Editing an antibody Fv against an Acinetobacter HxlR-type protein

The target is an HTH hxlR-type domain-containing protein from Acinetobacter, possibly just one domain of it, and the binder is an antibody Fv.

Target sequence: MSKNYQKLEDVIGCKWSVSVLLAVATGINRPGMLEKHIDGISTKVLSERLRKLTVYGLLDKHSFAEIPPRTEYTLTLLGKKLISIIQQIHELDANSTDIH

Starting design: VH: QVQLVQSGGEVKKPGASVKVSCKASGYTFTNYGISWVRQAPGQGLEWMGWIDTKKGKTNYEQKFQGRVTMTTDTSTGTAYMELRSLTSDDTAVYYCARQNTRYIYDFLFVRLDVWGQGTTVTVSS VL: DIQLTQSPDSLAVSLGERATINCKSSQSFASSKSTAQNFAWYQQKPGQPPKLLIYWVIIQYSGVPDRFSGSGSGTDFTLTISSLQAEDVAVYYCQQSSKDPQTFGGGTKVDIK

Here is the predicted structure of the unmutated complex.
């Protein structure tokens, strides 16, 4: 199994990694905002996931020299493609009936 | 290959009804919803409603409430849209579209990912 | 109901240049517990049905060329075609499906200059 596949497997199999990717995809891109909106995630787990997702090339980290300093994350092309693949995995399940 | 094939175009008089069919193939019919969208000549897209193909539950846009009926036949993988009390304002191309609705954890995804070829309905006196 | 306002109504772009289409929503899709922004872009050529390009603001649908990208948040959303090709001449529609009734923008016609 290639090293790159092991990274993707680590992400797909991790609720917190997927939840961070999806939250960033919706425009929630600062650590404090992410912690507030991802139910049950700790600061430590969030920081670890953000670091790993950045190292894996699924997120870009943007640091802004402001007072106070601001950090934002955006999805890379690979990150967007991975979300599309995750969607296809979930298409094997039944359509949701609980919307709206 | 995933495909939605609609019934042929129709010419109707005011006050009549039209029933458009939408035959799905290449996927499990009950795993996706069906939205109906129309487009008047030279105009944009107008959502009419959707049907949950597994449970048969419908949600209609208020403008059409009372004169539209959306149904399915799960044994044939076919969706139907019937529009009653037609007026010239109902002249349009009517599309069915596969509605992909999924939760991933707490995140809801909804999109119209596959469209039928369209059915032209012309209402004239 | 959520109204979507597209701008411009039409634009002409030289082959290989960037095209930018804007869509403004009458209200934000965000809620206190949901971050879902079910916002999509469709391409429609004359005599054809719409084709899904982008969903959830930024996610490319399968088979869509990488030159198509989406961005935005809150009430302001953008479709960008980074290098316009001849086959990209079409009408483009934004759409929201976060709240029923689902609604579409009025469309933006893209032509080659």
């Amino acid at each position: 199994m290639s090293k790159n596949y092991q990274k993707l497997e680590d992400v797909i199999g991790c609720k917190w990694s997927v939840s961070v990717l999806l939250a960033v995809a919706t425009g929630i891109n600062r650590p404090g905002m992410l912690e507030k909106h991802i139910d049950g995630i700790s600061t430590k787990v969030l920081s670890e996931r953000l670091r790993k997702l950045t190292v894996y090339g699924l997120l870009d980290k943007h640091s802004f020299a402001e007072i106070p300093p601001r950090t934002e994350y955006t999805l890379t092309l690979l990150g967007k493609k991975l979300i599309s693949i995750i969607q296809q995995i979930h298409e094997l399940d039944a359509n949701s009936t609980d919307i709206h | 290959q995933v495909q939605l094939v609609q019934s042929g175009g129709e010419v109707k008089k005011p006050g009549a009804s039209v029933k458009v069919s939408c035959k799905a193939s290449g996927y499990t019919f009950t795993n996706y919803g069906i939205s109906w969208v129309r487009q008047a000549p030279g105009q944009g897209l107008e959502w009419m409603g959707w049907i949950d193909t597994k449970k048969g539950k419908t949600n209609y846009e208020q403008k059409f409430q009372g004169r539209v009926t959306m149904t399915t036949d799960t044994s044939t993988g076919t969706a139907y849209m019937e529009l009653r009390s037609l007026t010239s304002d109902d002249t349009a191309v009517y599309y069915c579209a596969r509605q992909n609705t999924r939760y991933i954890y707490d995140f809801l995804f909804v999109r119209l990912d596959v469209w039928g070829q369209g059915t032209t309905v012309t209402v004239s006196s | 109901d959520i109204q979507l306002t597209q701008s411009p109504d039409s634009l002409a772009v030289s082959l290989g240049e960037r095209a930018t289409i804007n869509c403004k929503s009458s209200q934000s899709f965000a809620s206190s517990k949901s971050t879902a922004q079910n916002f999509a872009w469709y391409q429609q050529k004359p005599g054809q049905p719409p084709k899904l390009l982008i969903y959830w603001v930024i996610i490319q649908y399968s088979g869509v060329p990488d030159r198509f990208s989406g961005s935005g948040s809150g009430t302001d959303f953008t479709l960008t075609i980074s290098s316009l090709q001849a086959e990209d001449v079409a009408v483009y529609y934004c759409q929201q499906s976060s709240k029923d009734p689902q609604t579409f923008g009025g469309g933006t016609k893209v032509d080659i200059k």

Numbering is sequential along each chain. Binder residues are marked VH or VL, and all others belong to the target. Every structure and outcome here is computed, and none has been confirmed by experiment.

The starting design lays its CDR-H3 across the target's helices. VH Ile104, VH Phe107 and VH Phe109 gather around Leu22, VH Tyr105 rests on Lys15 and Val18, and VH Asn100, VH Arg102 and VH Arg111 make polar contacts with Glu91. From CDR-L2, VL Trp56 covers Leu22, Ala25 and Thr26. Each design is compared with the template, the best sequence so far, which at first is the starting design.

1. Once VH Val110Lys is in the sequence, predicted affinity is lower. Neither side chain makes steady contact with the target from this CDR-H3 position, yet the pose shifts. CDR-H1 gains contacts with Ala94 and Asn95, while VH Asn100 loses Glu91 and VH Trp50 leaves Ile99. The branched valine may help shape the loop, and it stays.

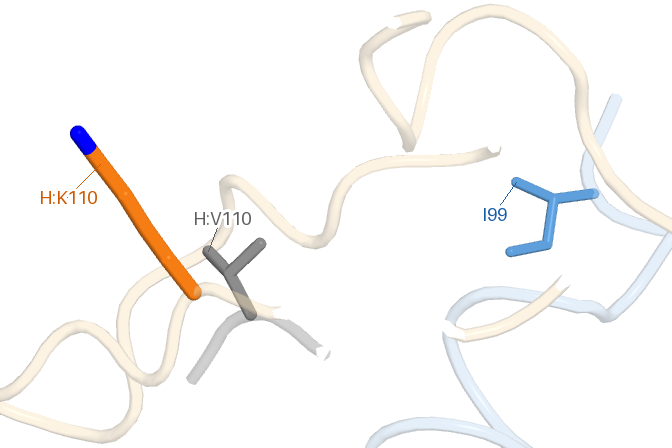
VH Val110Lys is shown with target Ile99, with the old side chain in gray, the new one in orange and the target in blue. The close-ups each come from a single predicted structure, whose polar contacts are dashed; some don't hold up in repeat predictions, and the text doesn't count them.

2. Carrying VH Thr28Arg and VL Thr35Lys, the binder is predicted to bind better than the template. Neither threonine has a steady partner. In a shifted pose, VH Arg28 in CDR-H1 forms a salt bridge with Asp98 and a backbone hydrogen bond to Asn95. VL Lys35 in CDR-L1 pairs with Asp39, lies against His37 and hydrogen-bonds to its backbone. Long, positive side chains plausibly suit these acidic spots, though neither edit can be credited alone. Both enter the template.

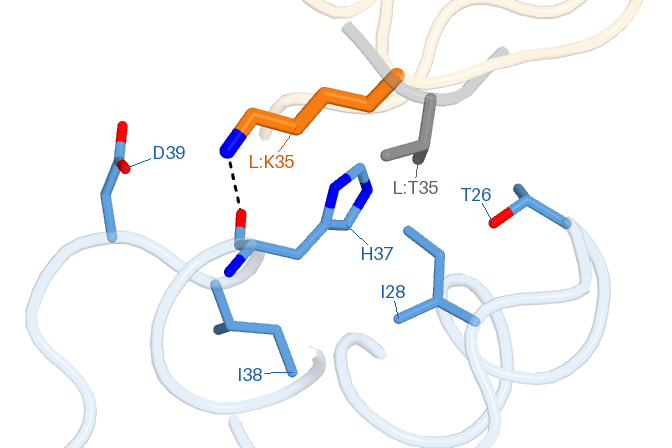
VL Thr35Lys is shown with target Thr26, Ile28, His37, Ile38 and Asp39.

3. With VH Phe109Ile, the modelled binder holds the target more firmly. The phenylalanine presses against Leu22 and Gln87, whereas isoleucine only grazes them. VL Trp56 gains a hydrogen bond to the Leu22 backbone, although VH Arg111 loses its bond to Gln87. A smaller side chain that is still hydrophobic may let its neighbours settle more comfortably. The edit is carried forward.

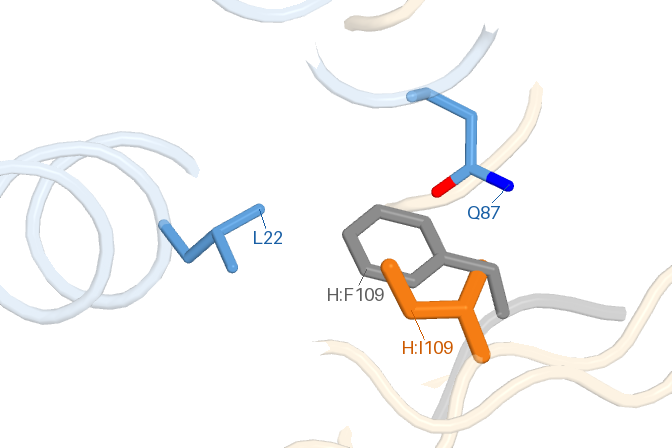
VH Phe109Ile is shown with target Leu22 and Gln87.

4. Computed affinity following VL Val57Gly turns out lower. This CDR-L2 valine sits against Thr26, and glycine has no side chain to take its place. The hydrogen bond from VL Trp56 to Leu22 also goes, as does the contact of VL Ser73 with Gly27. Lost packing and a looser loop are likely causes, and the template keeps valine.

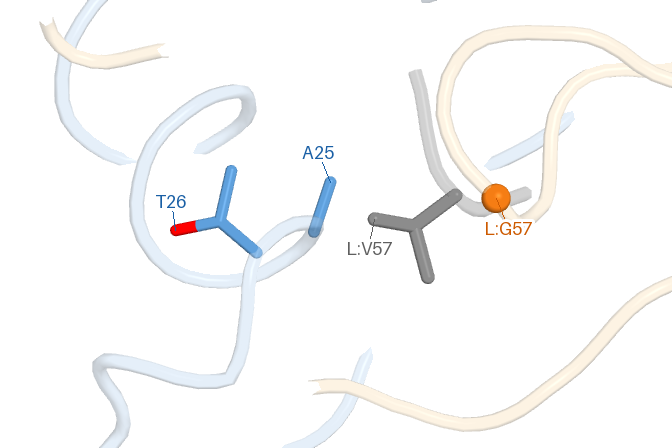
VL Val57Gly is shown with target Ala25 and Thr26.

5. Once VH Tyr103Thr and VL Trp56Gln are in place, affinity is expected to fall. VH Tyr103 only brushes His90, and threonine finds no steady partner. VL Gln56 hydrogen-bonds to Gln87 but gives up the tryptophan's packing against Leu22 and Thr26 and its bond to the Leu22 backbone. Losing that broad ring seems the likelier cost, but the paired edits leave this uncertain. Neither is kept.

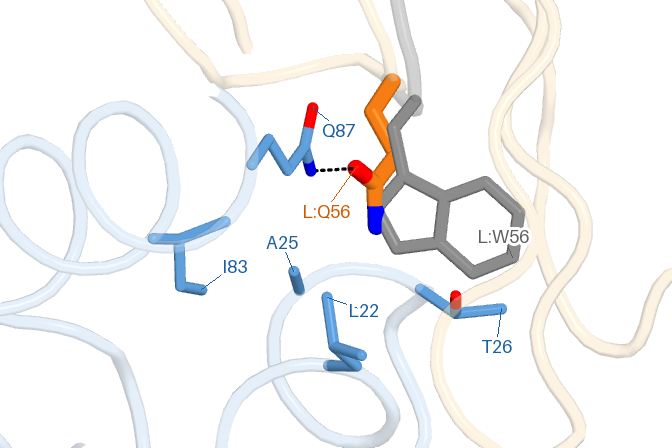
VL Trp56Gln is shown with target Leu22, Ala25, Thr26, Ile83 and Gln87.

6. Carrying VH Ile109Asn, the binder is predicted to bind far worse than the template. Asparagine trades light contact with Leu22 and Gln87 for a hydrogen bond to Gln87. The pose shifts, parting VL Val57 from Thr26 and breaking the salt bridge of VL Lys35 with Asp39. A polar amide probably fits poorly beside the nonpolar Leu22, even with a new hydrogen bond. Isoleucine stays.

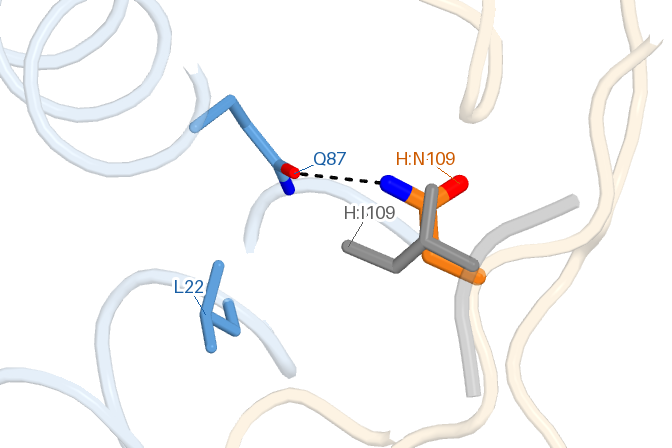
VH Ile109Asn is shown with target Leu22 and Gln87.

7. With VH Tyr105Glu and VL Ser31Asp, the modelled binder holds the target about as firmly as before. Glutamate leaves the tyrosine's place on Lys15 and Val18 to touch and hydrogen-bond with Ser19. In CDR-L1, aspartate loses the serine's faint contact with His37. As the pose shifts, that loop gains contacts with Thr26 and Ile28 but loses its salt bridge to Asp39. Gains and losses may cancel, and the template is unchanged.

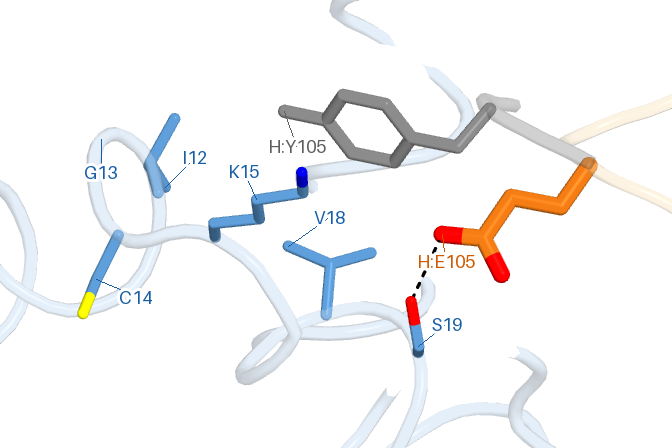
VH Tyr105Glu is shown with target residues including Lys15, Val18 and Ser19.

8. Predicted affinity following VH Tyr105Leu turns out lower. Leucine keeps contact with Val18 and adds Ser19, but no longer reaches Lys15. Elsewhere, VL Trp56 loses its hydrogen bond to Leu22. Hydrophobic character alone seems not to replace tyrosine, whose flat ring can lie along the carbon chain of a lysine. The edit is dropped.

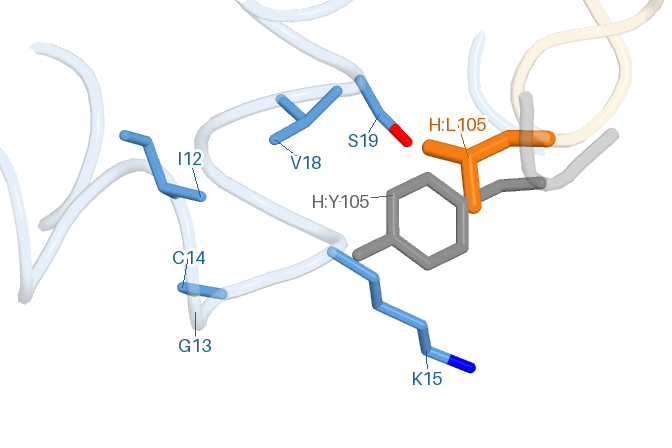
VH Tyr105Leu is shown with target residues including Lys15, Val18 and Ser19.

9. Once VL Gln37Asn is in the sequence, computed affinity is essentially unchanged. This CDR-L1 glutamine hydrogen-bonds to Thr26 and His37. The shorter asparagine lets go of His37 but still rests on Thr26 and bonds to its backbone. VL Lys35 loses its salt bridge to Asp39 while VH Arg102 gains one with Glu91. Either amide appears adequate, and the template retains glutamine.

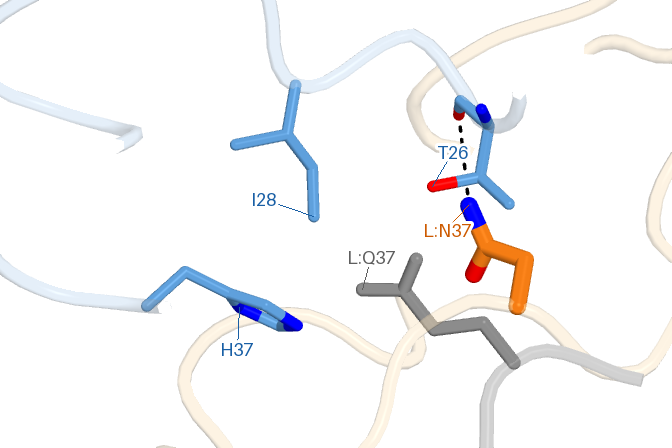
VL Gln37Asn is shown with target Thr26, Ile28 and His37.

10. Carrying VH Tyr105Glu and VL Ser34Lys, the binder is expected to bind far worse than the template. Glutamate again exchanges Lys15 for Ser19, this time keeping Val18. VL Lys34 leans on Ile28, whereas the serine skims His37, and neighbouring VL Lys35 loses its salt bridge. The same glutamate is tolerated in design 7, so suspicion falls on the new lysine or the combination, although VL Ser31Asp could have masked a cost there. Neither edit is kept.

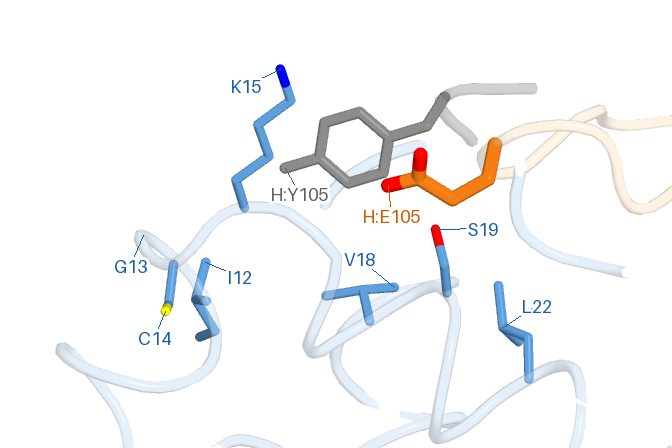
VH Tyr105Glu is shown with target residues including Lys15, Val18, Ser19 and Leu22.

11. With VH Arg102Lys, the binder is predicted to hold the target about as firmly as the template does. Both side chains rest against Ala94. VH Tyr105 gains contact with His90 and VL Tyr55 gains a hydrogen bond to Gln87, without evident benefit. These long, positive residues look interchangeable here, and the template is unchanged.

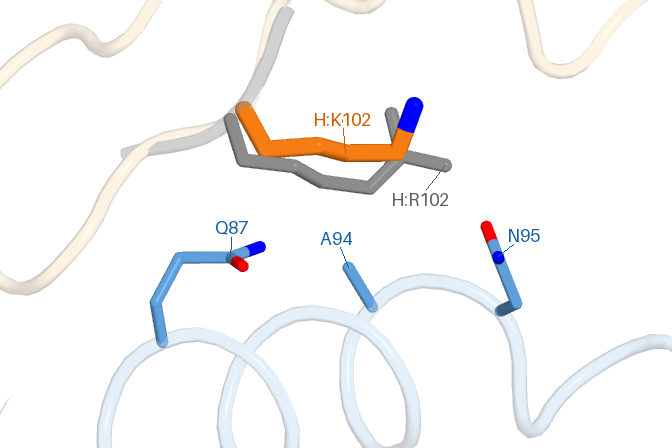
VH Arg102Lys is shown with target Gln87, Ala94 and Asn95.

12. Modelled affinity following VH Asp106Gly turns out lower. The aspartate forms a salt bridge with Lys15, while glycine makes no lasting contact. VL Gln37 and VL Val57 also stop packing against Thr26. The cost may come from the missing charge pair, from added flexibility in CDR-H3, or from both. Aspartate stays.

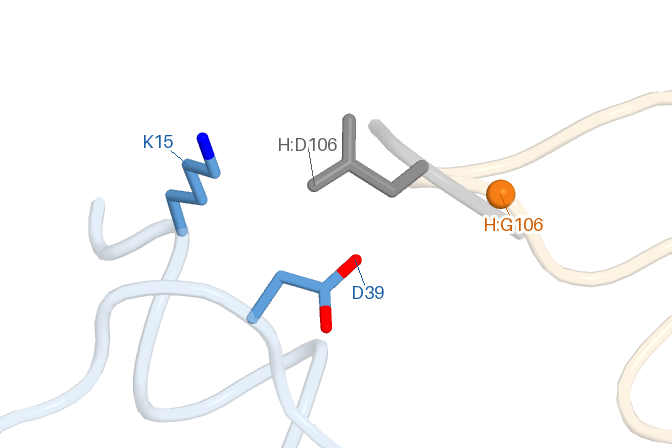
VH Asp106Gly is shown with target Lys15 and Asp39.

13. Once VL Ser34Asp is in place, predicted affinity drops. The serine's glancing contact with His37 disappears, and aspartate finds no partner. Farther away, VL Val57 leaves Thr26 and VL Ser73 leaves Gly27. The local contacts explain little, but together with design 10, this suggests that the position prefers a small, neutral residue to either charge. The template keeps serine.

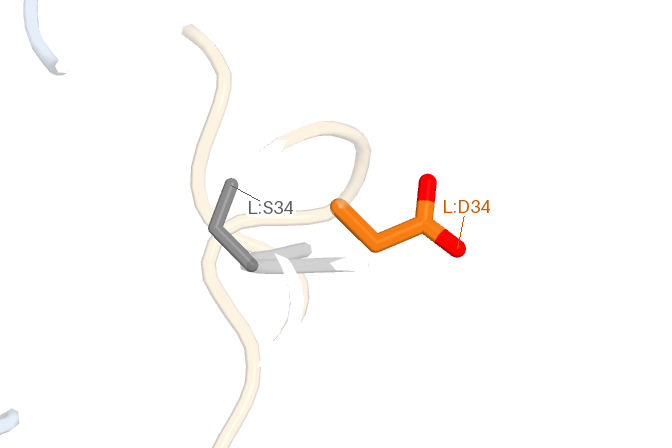
VL Ser34Asp is shown with the old binder laid onto the new pose and no target residue near enough to draw.

14. Carrying VL Val57Asn, the modelled binder binds worse than the template. Asparagine is close to valine in size, yet it loses Thr26 just as glycine does. Again VL Trp56 loses its hydrogen bond to Leu22 and VL Ser73 leaves Gly27. Both replacements point to a need for valine's branched, nonpolar shape, and the edit is dropped.

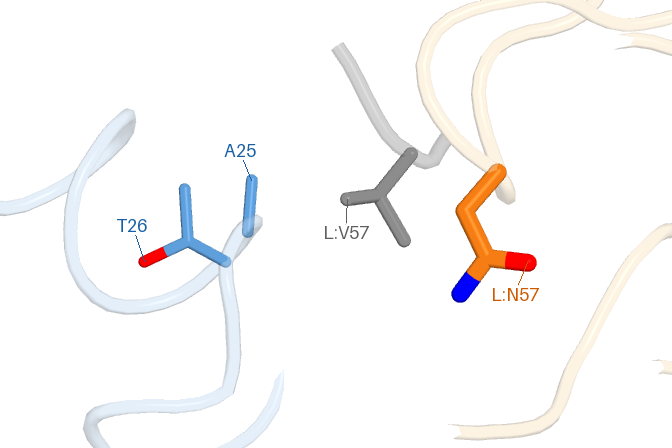
VL Val57Asn is shown with target Ala25 and Thr26.

15. With VH Arg102Leu, the binder is predicted to hold the target more firmly. Where arginine rests on Ala94, leucine nestles against Gln87, His90 and Glu91. VH Tyr105 reaches His90 and VL Tyr55 bonds to Gln87, but those gains also appear in design 11 without benefit. The likelier explanation is therefore the leucine's own fit against the carbon-rich parts of these polar residues. The edit joins the template.

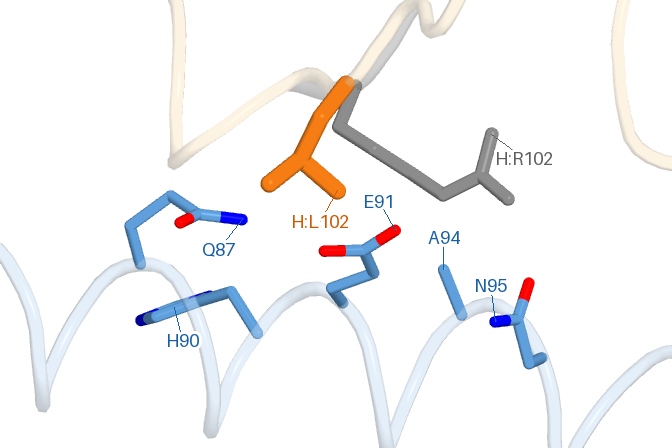
VH Arg102Leu is shown with target Gln87, His90, Glu91, Ala94 and Asn95.

Design 15 is the best overall, combining VH Thr28Arg, VH Arg102Leu, VH Phe109Ile and VL Thr35Lys. It is predicted to bind far better than the starting design, and its interface is modelled with confidence.

Final design: VH: QVQLVQSGGEVKKPGASVKVSCKASGYRFTNYGISWVRQAPGQGLEWMGWIDTKKGKTNYEQKFQGRVTMTTDTSTGTAYMELRSLTSDDTAVYYCARQNTLYIYDFLIVRLDVWGQGTTVTVSS VL: DIQLTQSPDSLAVSLGERATINCKSSQSFASSKSKAQNFAWYQQKPGQPPKLLIYWVIIQYSGVPDRFSGSGSGTDFTLTISSLQAEDVAVYYCQQSSKDPQTFGGGTKVDIK

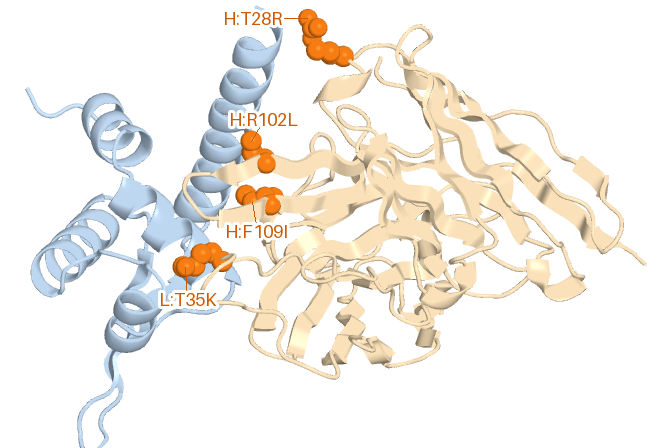
The whole final complex is shown with the target in pale blue, the binder in pale orange and the side chains that differ from the start as orange spheres.

Against this target, the predictions favor a hydrophobic centre over Leu22 and Thr26, built from VH Ile104, VH Phe107, VL Trp56 and VL Val57. Beside it, they favor medium-sized aliphatic residues: isoleucine over phenylalanine or asparagine at VH 109, and leucine over a positive side chain at VH 102. Against Lys15 and Val18, they prefer tyrosine to leucine at VH 105.

Around that centre, the favored design pairs VL Lys35 with Asp39 and VH Arg111 with Glu91, while either amide serves at VL 37. VH Arg28 arrives together with VL Lys35, but its salt bridge is not among the final contacts, so its contribution is uncertain. Aspartate is favored over glycine at VH 106, even though it ends up near the like-charged Asp39.

The predictions argue against glycine or asparagine at VL 57 and probably against charge at VL 34. They also discourage trading nonpolar contact near Leu22 for a hydrogen bond to Gln87, since the designs that make this exchange have weaker computed binding.